The target is a bacterial J domain-containing protein, possibly just one domain of it.

Target sequence: MDEHFKLQVNSLVKVMDDLDYYQILKLDQMAFDDDIKRAYFEESRLYHPDKYFNEPLEFQTMVTQVFKRVCEAYKVLCDKERRALYTRQISGPDRKKFLRFDLKVLEQERAKKEDEGQTPMGKKYYQLAKAAIQNKDFKGAKINLQLAVKMEPRNSTFAEKLKEVEDVLAMRRKL

Starting nanobody, numbered sequentially along the chain: QVQLVESGGGLVQPGRSLRLSCAASGYTIENSSIAWYRQAPGKQRELVASIIYIGGARYADSVKGRFTISRDNGKNTVYLQMNSLKPEDTAVYYCNVPVYNYWGQGTQVTVSS

Computed backbone of the complex, before any changes:
Amino acid sequence: MDEHFKLQVNSLVKVMDDLDYYQILKLDQMAFDDDIKRAYFEESRLYHPDKYFNEPLEFQTMVTQVFKRVCEAYKVLCDKERRALYTRQISGPDRKKFLRFDLKVLEQERAKKEDEGQTPMGKKYYQLAKAAIQNKDFKGAKINLQLAVKMEPRNSTFAEKLKEVEDVLAMRRKL
Amino acid sequence: QVQLVESGGGLVQPGRSLRLSCAASGYTIENSSIAWYRQAPGKQRELVASIIYIGGARYADSVKGRFTISRDNGKNTVYLQMNSLKPEDTAVYYCNVPVYNYWGQGTQVTVSS
């Protein structure tokens, strides 16, 4: 076992609770998705506990702690929605509180935005429809709301907004 | 002990070039990730360029095509070549080692006519 590596592991354990997931993978927020995947494979292979089965228990414990944090980092950064939320949270004033991602926070965020869409395409079409309404393009708003409803048939907000736009279009026709 | 020392800053006219250096001691930059950040007066520190240990360079949109990050393992030094400098590039530039959060003291770049 290389003594430099043992010192590196010991140093990392001391500081890793102050590092974000990008730093754990030796990356930064400009990383591409492929960079995250490649870094995960390199770091998970390096710290895999099976490689250190014959080492003292204290060292095995430290390597396992690092390995678990590497896996935790990847679980969050490999998922587009989790990564976006995590990155926003660690960029804000409460960074230290959000260095370890809590999946319950994501579920709370989804609940808050249920009315504006549950799927990427549902959200996209709803935002396009809102922009069309603001520009008084009610025909364009109807088309995008119809697409949003198709993506999320159970979304009552989309259905209600579509009815509102249809009523506006029907009223304009009578005038 | 790890030290990062930035150098190469200065006052230059718009459209000119500068090369920043980040010399490391107590830390080997070969096969390591190194990033350049900058901080303009009254603004938050922002990521500018990085060279990552698994290969490749990454750039902020505001500097793509103008800035180039590189490394010289023999001198244990990372460079930031800054071409076509603009007044908005005026800032203190810092180098950073992400995994241990090591920072240099910074070097001032001022772009003014």
């Amino acid at each position: 076992m290389d003594e430099h590596f043992k010192l590196q592991v010991n140093s990392l354990v001391k500081v890793m609770d102050d590092l974000d997931y990008y730093q754990i993978l030796k990356l930064d927020q400009m990383a591409f998705d492929d960079d995250i995947k490649r870094a995960y494979f390199e770091e998970s292979r390096l710290y895999h506990p099976d490689k250190y089965f014959n080492e003292p228990l204290e060292f095995q414990t430290m390597v396992t702690q690092v390995f678990k944090r590497v896996c935790e980092a990847y679980k969050v950064l490999c998922d587009k929605e989790r990564r976006a939320l995590y990155t926003r949270q660690i960029s804000g004033p409460d960074r230290k509180k959000f260095l370890r991602f809590d999946l319950k926070v994501l579920e709370q965020e989804r609940a808050k935005k249920e009315d504006e869409g549950q799927t990427p395409m549902g959200k996209k079409y709803y935002q396009l429809a809102k922009a069309a309404i603001q520009n008084k393009d009610f025909k364009g708003a109807k088309i995008n709301l119809q697409l949003a409803v198709k993506m999320e048939p159970r979304n009552s907000t989309f259905a209600e907004k579509l009815k509102e736009v249809e009523d506006v279009l029907a009223m304009r026709r009578k005038l | 002990q790890v030290q990062l020392v930035e150098s190469g800053g200065g006052l230059v006219q718009p459209g000119r070039s500068l090369r920043l250096s980040c010399a490391a001691s107590g830390y080997t930059i070969e096969n390591s990730s190194i990033a350049w950040y900058r901080q303009a007066p009254g603004k938050q520190r922002e990521l500018v360029a990085s060279i990552i240990y698994i290969g490749g360079a990454r750039y902020a949109d505001s500097v793509k095509g103008r800035f180039t990050i590189s490394r010289d393992n023999g001198k244990n030094t990372v460079y930031l070549q800054m071409n076509s400098l603009k007044p908005e590039d005026t800032a203190v530039y810092y180098c950073n080692v992400p995994v241990y959060n090591y920072w240099g003291q910074g070097t001032q770049v001022t772009v003014s006519s």

Nothing here was measured: all structures and binding effects are computational predictions.

## Step 1: Ile54 and Val99

The binder takes Ile54→Pro in CDR2 and Val99→Met in CDR3. Ile54 packs against the target's Asp35, Arg38 and Ala39, and its backbone hydrogen-bonds to Arg38. Val99 rests on the target's Lys26.

After these substitutions, the binder is predicted to show a large loss in affinity, with no reliable binding pose. Proline restricts the backbone and lacks an amide hydrogen, which may unsettle CDR2, though methionine could also be responsible. The start remains the working design.

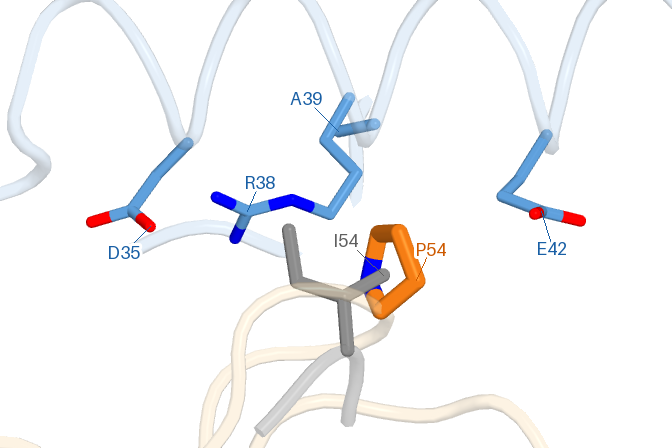
Ile54→Pro beside the target's Asp35, Arg38, Ala39 and Glu42, with the old side chain gray, the new one orange and target residues blue. Dashes in these pictures mark polar contacts in a single prediction; the discussion ignores those that don't recur across predictions.

## Step 2: Arg58 and Pro98

Next come Arg58→Lys and Pro98→Asn. In CDR2, Arg58 forms a salt bridge with the target's Asp35 and lies against Met30 and Phe32. In CDR3, the backbone of Pro98 hydrogen-bonds to the target's Gln23.

As a result, predicted affinity falls sharply, and the model cannot place the binder with confidence. Lysine keeps the charge but lacks arginine's flat, hydrogen-bonding tip, while losing proline may loosen CDR3. Neither substitution is kept.

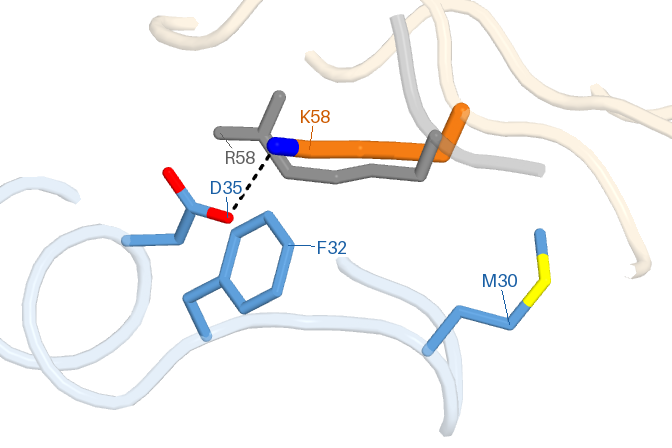
Arg58→Lys with the target's Met30, Phe32 and Asp35.

## Step 3: Ser50 and Gly55

Ser50→Gly and Gly55→Phe both sit in CDR2. Ser50 hydrogen-bonds to the target's Asp28, while Gly55 only grazes its Arg38.

In silico, the pair should greatly lower affinity, and no dependable pose emerges. The serine hydroxyl is gone, and a bulky ring may not fit where the loop had a flexible glycine. The working design is unchanged.

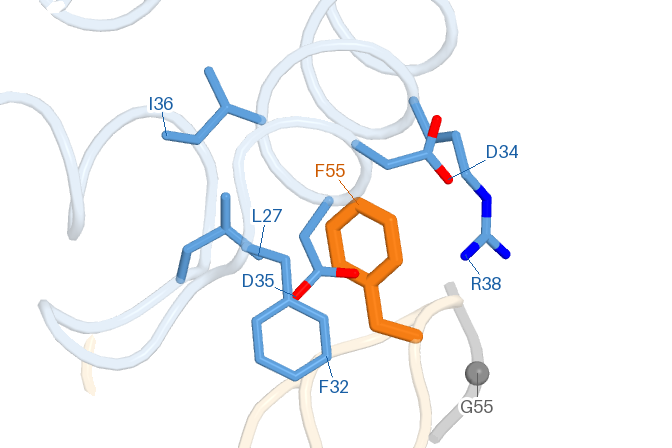
Gly55→Phe, laid onto the earlier design's pose, near the target's Phe32, Asp34, Asp35 and Arg38.

## Step 4: Ser50 and Tyr59

This step pairs Ser50→Leu with Tyr59→Val. Ser50 again gives up its hydrogen bond to the target's Asp28, and Tyr59, also in CDR2, makes only glancing contact with the target's Met30.

Set against the working design, the variant is at a large disadvantage in predicted binding and is dropped. Its pose is uncertain. Leucine would put a greasy group beside a carboxylate, although losing the tyrosine might also disturb the nanobody itself.

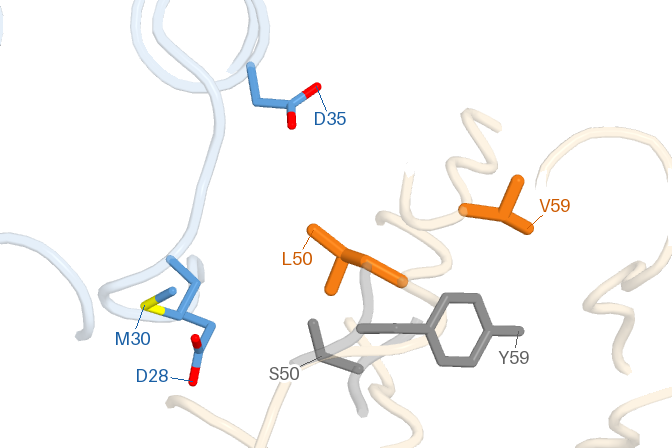
Ser50→Leu and Tyr59→Val with the target's Asp28, Met30 and Asp35.

## Step 5: Arg58 and Asn101

Arg58→Asn replaces the salt-bridge partner of the target's Asp35. Alongside it, Asn101→His changes a CDR3 residue that hydrogen-bonds to the target's Gln23.

After both substitutions, the binder is expected to have far less affinity than the working design, which stays. No trustworthy pose is found. Asparagine is short and neutral, so it cannot recreate the salt bridge, but histidine's share of the loss is unknown.

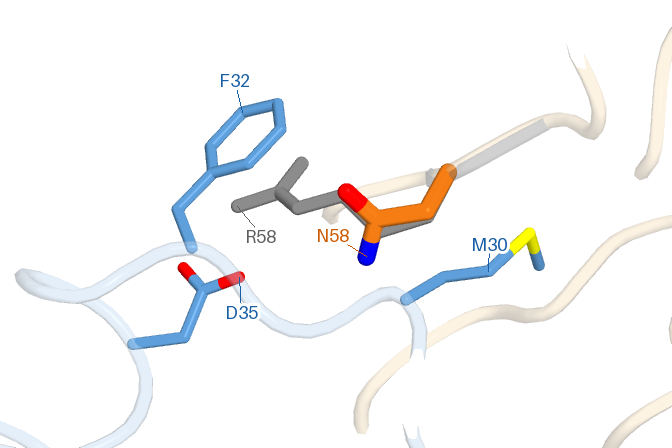
Arg58→Asn, laid onto the earlier design's pose, with the target's Met30, Phe32 and Asp35.

## Step 6: Ser50 and Arg58

Ser50→Arg and Arg58→Tyr move a positive charge within CDR2. The original serine and arginine pair with the target's Asp28 and Asp35, respectively.

The result is a steep drop in computed affinity, without a settled pose, and the variant is set aside. Arginine could in principle pair with Asp28, but it may be too long for serine's place, and tyrosine offers Asp35 no countercharge.

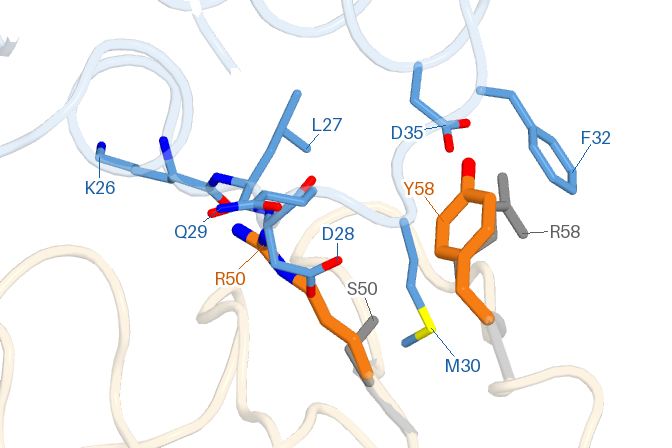
Ser50→Arg and Arg58→Tyr, laid onto the earlier design's pose, near the target's Lys26, Asp28, Met30, Phe32 and Asp35.

## Step 7: Tyr53 and Arg58

Here Tyr53→Glu accompanies Arg58→Tyr. In CDR2, Tyr53 packs against the target's Lys26 and Ala39 and hydrogen-bonds to Glu43, while Arg58 pairs with the target's Asp35.

In silico, these substitutions should reduce affinity considerably, and the binder's placement is unreliable. Adding a negative charge and removing a positive one probably both sit badly with this acidic stretch of the target. The start is still the working design.

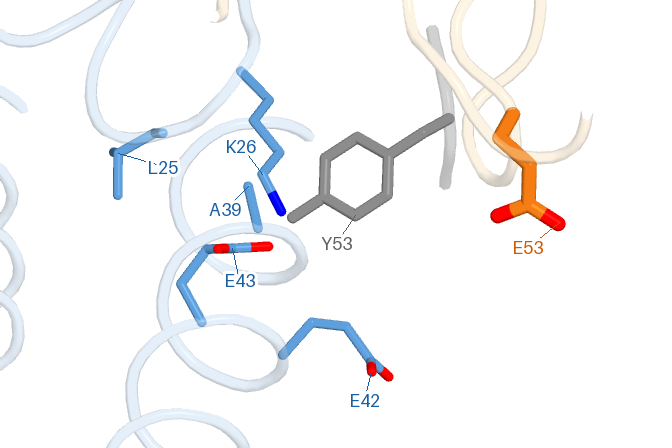
Tyr53→Glu, laid onto the earlier design's pose, with the target's Lys26, Ala39, Glu42 and Glu43.

## Step 8: Ile52 and Val99

The substitutions are Ile52→Arg in CDR2 and Val99→Gln in CDR3. Ile52 packs against the target's Leu27 and Asp35, and Val99 against its Lys26.

Compared with the working design, the variant has the advantage in predicted binding and takes its place. Arg52 forms salt bridges with the target's Glu42 and Glu43, hydrogen-bonds to the backbone of Leu25 and Lys26, and packs on Ala39. Gln99 keeps the Lys26 contact and hydrogen-bonds with the target's Gln23, with both backbones taking part. Each polar side chain finds partners that its hydrophobic predecessor could not bond to, so either may contribute.

The pose also shifts. The backbones of the binder's Thr28 and Asn31 now bond to the target's Gln8 and Lys26, respectively, and the binder's Tyr53 bonds to the backbone of Glu42. The binder's Leu47 leaves the target's Asp28 and Met30, and Ser50 loses its bond to Asp28, so that bond is not needed in this pose.

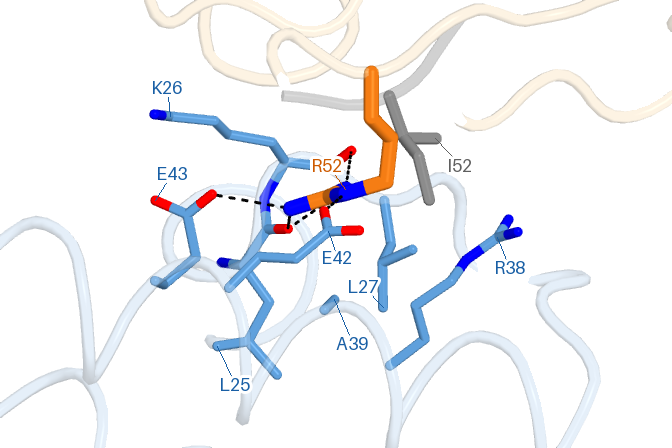
Ile52→Arg, with the old binder laid onto the new pose, among the target's Leu25, Lys26, Ala39, Glu42 and Glu43.

## Step 9: Glu30 and Asn31

Glu30→Gln and Asn31→Tyr are neighbors in CDR1. Glu30 sits close to the target's like-charged Asp2, and its backbone bonds to Gln8. Asn31 packs on the target's Leu46 and bonds to Lys26 through its own backbone.

After these substitutions, the binder is predicted to gain affinity, and both carry forward. Gln30 only brushes Asp2. Tyr31 hydrogen-bonds to Asp2, packs against it and the target's Phe5 and Gln8, and keeps the backbone bond to Lys26. Relieved repulsion and added aromatic packing are both plausible causes.

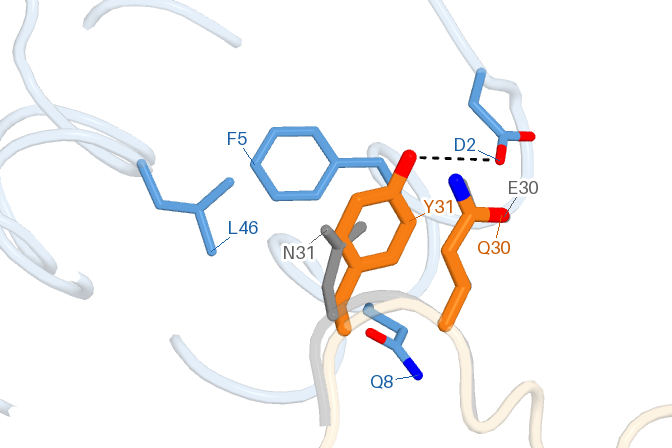
Glu30→Gln and Asn31→Tyr with the target's Asp2, Phe5, Gln8 and Leu46.

## Step 10: Tyr31 and Ser32

CDR1 now takes Tyr31→Ile and Ser32→Phe. Tyr31 contacts the target's Asp2, Phe5, Gln8 and Lys26, whereas Ser32 hardly reaches Gln8.

As a result, modelled affinity decreases greatly, with no convincing pose. Isoleucine has neither tyrosine's reach nor its hydroxyl, and phenylalanine may crowd the space next door. The working design keeps Tyr31 and Ser32.

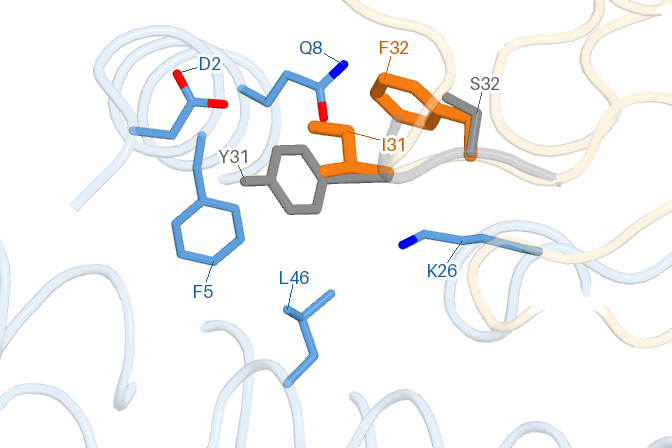
Tyr31→Ile and Ser32→Phe, laid onto the earlier design's pose, with the target's Asp2, Phe5, Gln8, Lys26 and Leu46.

## Step 11: Tyr53 and Ile54

Tyr53→His and Ile54→Val make two CDR2 side chains smaller. Tyr53 currently bonds to the backbone of the target's Glu42 and packs on Leu46, while Ile54 just skims Glu42.

In silico, the pair should raise affinity, and it joins the working design. His53 retains the Leu46 packing and hydrogen-bonds to the target's Glu43, while Val54 packs against Glu42. The smaller residues may let the loop sit more snugly on this helix, though their effects cannot be separated.

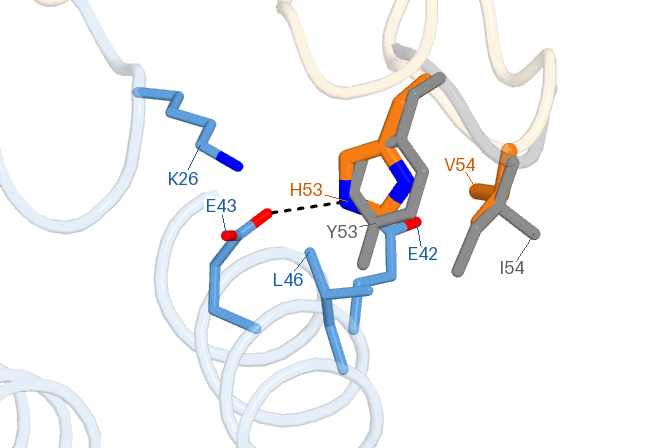
Tyr53→His and Ile54→Val with the target's Lys26, Glu42, Glu43 and Leu46.

## Step 12: Ser33 and Pro98

This step combines Ser33→Arg in CDR1 with Pro98→Tyr in CDR3. Ser33 lies against the target's Lys26 and hydrogen-bonds to its backbone. Pro98 lightly touches the target's Gln23 and Leu27.

In predicted binding, the working design holds a large advantage and stays. The variant has no well-defined pose. Both replacements are bulky and may crowd the target's loop, and arginine also brings a positive charge close to Lys26.

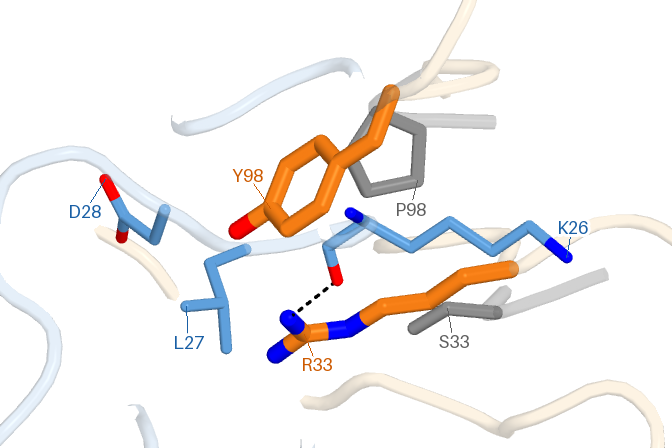
Ser33→Arg and Pro98→Tyr with the target's Lys26, Leu27 and Asp28.

## Step 13: Tyr27 and Val54

Tyr27→Asp changes a CDR1 residue with no consistent target contact. Val54→Asn changes one that packs against the target's Glu42.

After these substitutions, predicted affinity is about level with the working design, which is retained. Asp27 packs against and hydrogen-bonds to the target's Gln8, and Asn54 does the same with Glu42. The binder's Tyr37 and Leu47 gain contact with the target's Asp28, and Arg58 packs on Asp35, but Tyr31 loses its packing against the target's Leu46.

The added contacts bring no clear benefit, perhaps because the new hydrogen bonds merely replace bonds to water.

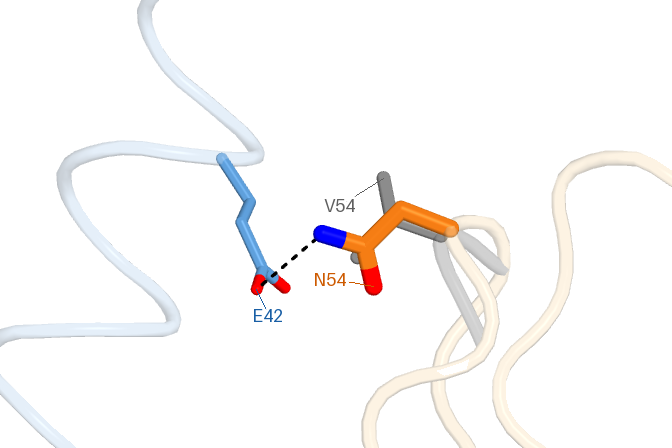
Val54→Asn beside the target's Glu42.

## Step 14: Arg58 and Gln99

Arg58→Lys returns, this time with Gln99→Phe. Arg58 still forms its salt bridge with the target's Asp35, while Gln99 hydrogen-bonds with the target's Gln23 and packs on Lys26.

As a result, computed affinity falls a long way, the pose is unresolved, and neither substitution is kept. Phenylalanine cannot reproduce glutamine's side-chain hydrogen bonding. Lysine may also be a poor stand-in, as in step 2, but it is never tested alone.

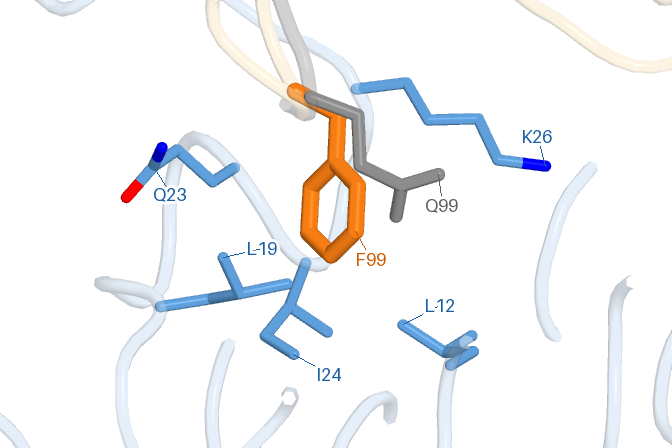
Gln99→Phe, laid onto the earlier design's pose, near the target's Leu19, Gln23, Ile24 and Lys26.

## Step 15: Gln99 and Tyr100

Gln99→Leu and Tyr100→Asp are adjacent in CDR3. Gln99 engages the target's Gln23 and Lys26, and Tyr100 packs against its Leu12 and Leu19.

In silico, the pair should weaken binding markedly, and no credible pose appears. Leucine lacks the amide that bonds to Gln23, and aspartate would put a charge against a hydrophobic patch. Either mismatch could explain the loss, and the working design stands.

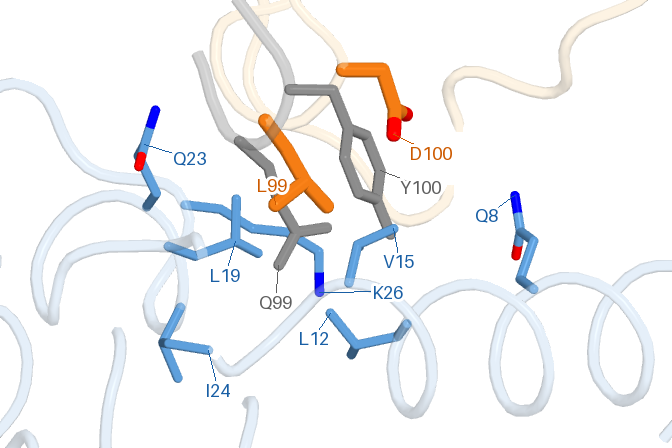
Gln99→Leu and Tyr100→Asp near the target's Leu12, Val15, Leu19, Gln23 and Lys26.

## What the target wants

The best design is the one from step 11, carrying Glu30→Gln, Asn31→Tyr, Ile52→Arg, Tyr53→His, Ile54→Val and Val99→Gln. It is predicted to bind far better than the start, with a confidently modelled interface.

Final sequence: QVQLVESGGGLVQPGRSLRLSCAASGYTIQYSSIAWYRQAPGKQRELVASIRHVGGARYADSVKGRFTISRDNGKNTVYLQMNSLKPEDTAVYYCNVPQYNYWGQGTQVTVSS

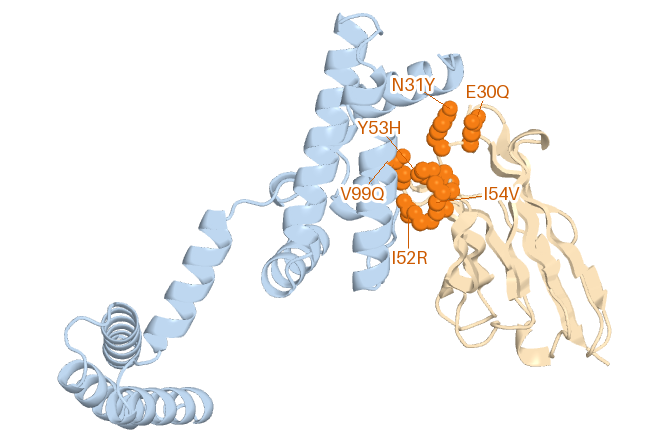
The final complex, with the target pale blue, the binder pale orange and side chains that differ from the start as orange spheres.

Because substitutions came in pairs, each position's role is an inference. The predictions favor positive and hydrogen-bonding groups in CDR2, facing the target's acidic residues: Arg52 for Glu42 and Glu43, His53 for Glu43, and Arg58 for Asp35. Every variant that replaces Arg58 fares much worse. At binder position 54, valine fits against Glu42, and asparagine appears tolerated.

Along the target's Gln23 to Lys26, the predictions favor polar side chains that can bond to its backbone, namely the binder's Ser33, Arg52 and Gln99. Aromatic rings suit the nonpolar patches, with the binder's Tyr31 on Phe5 and Leu46 and its Tyr100 on Leu12 and Leu19. The binder's Thr28 adds a hydrogen bond to the target's His4.

The predictions argue against negative charge at binder positions 30, 53 and 100, bulky residues at 32, 33, 50, 55 and 98, proline at 54, and hydrophobic replacements for Gln99.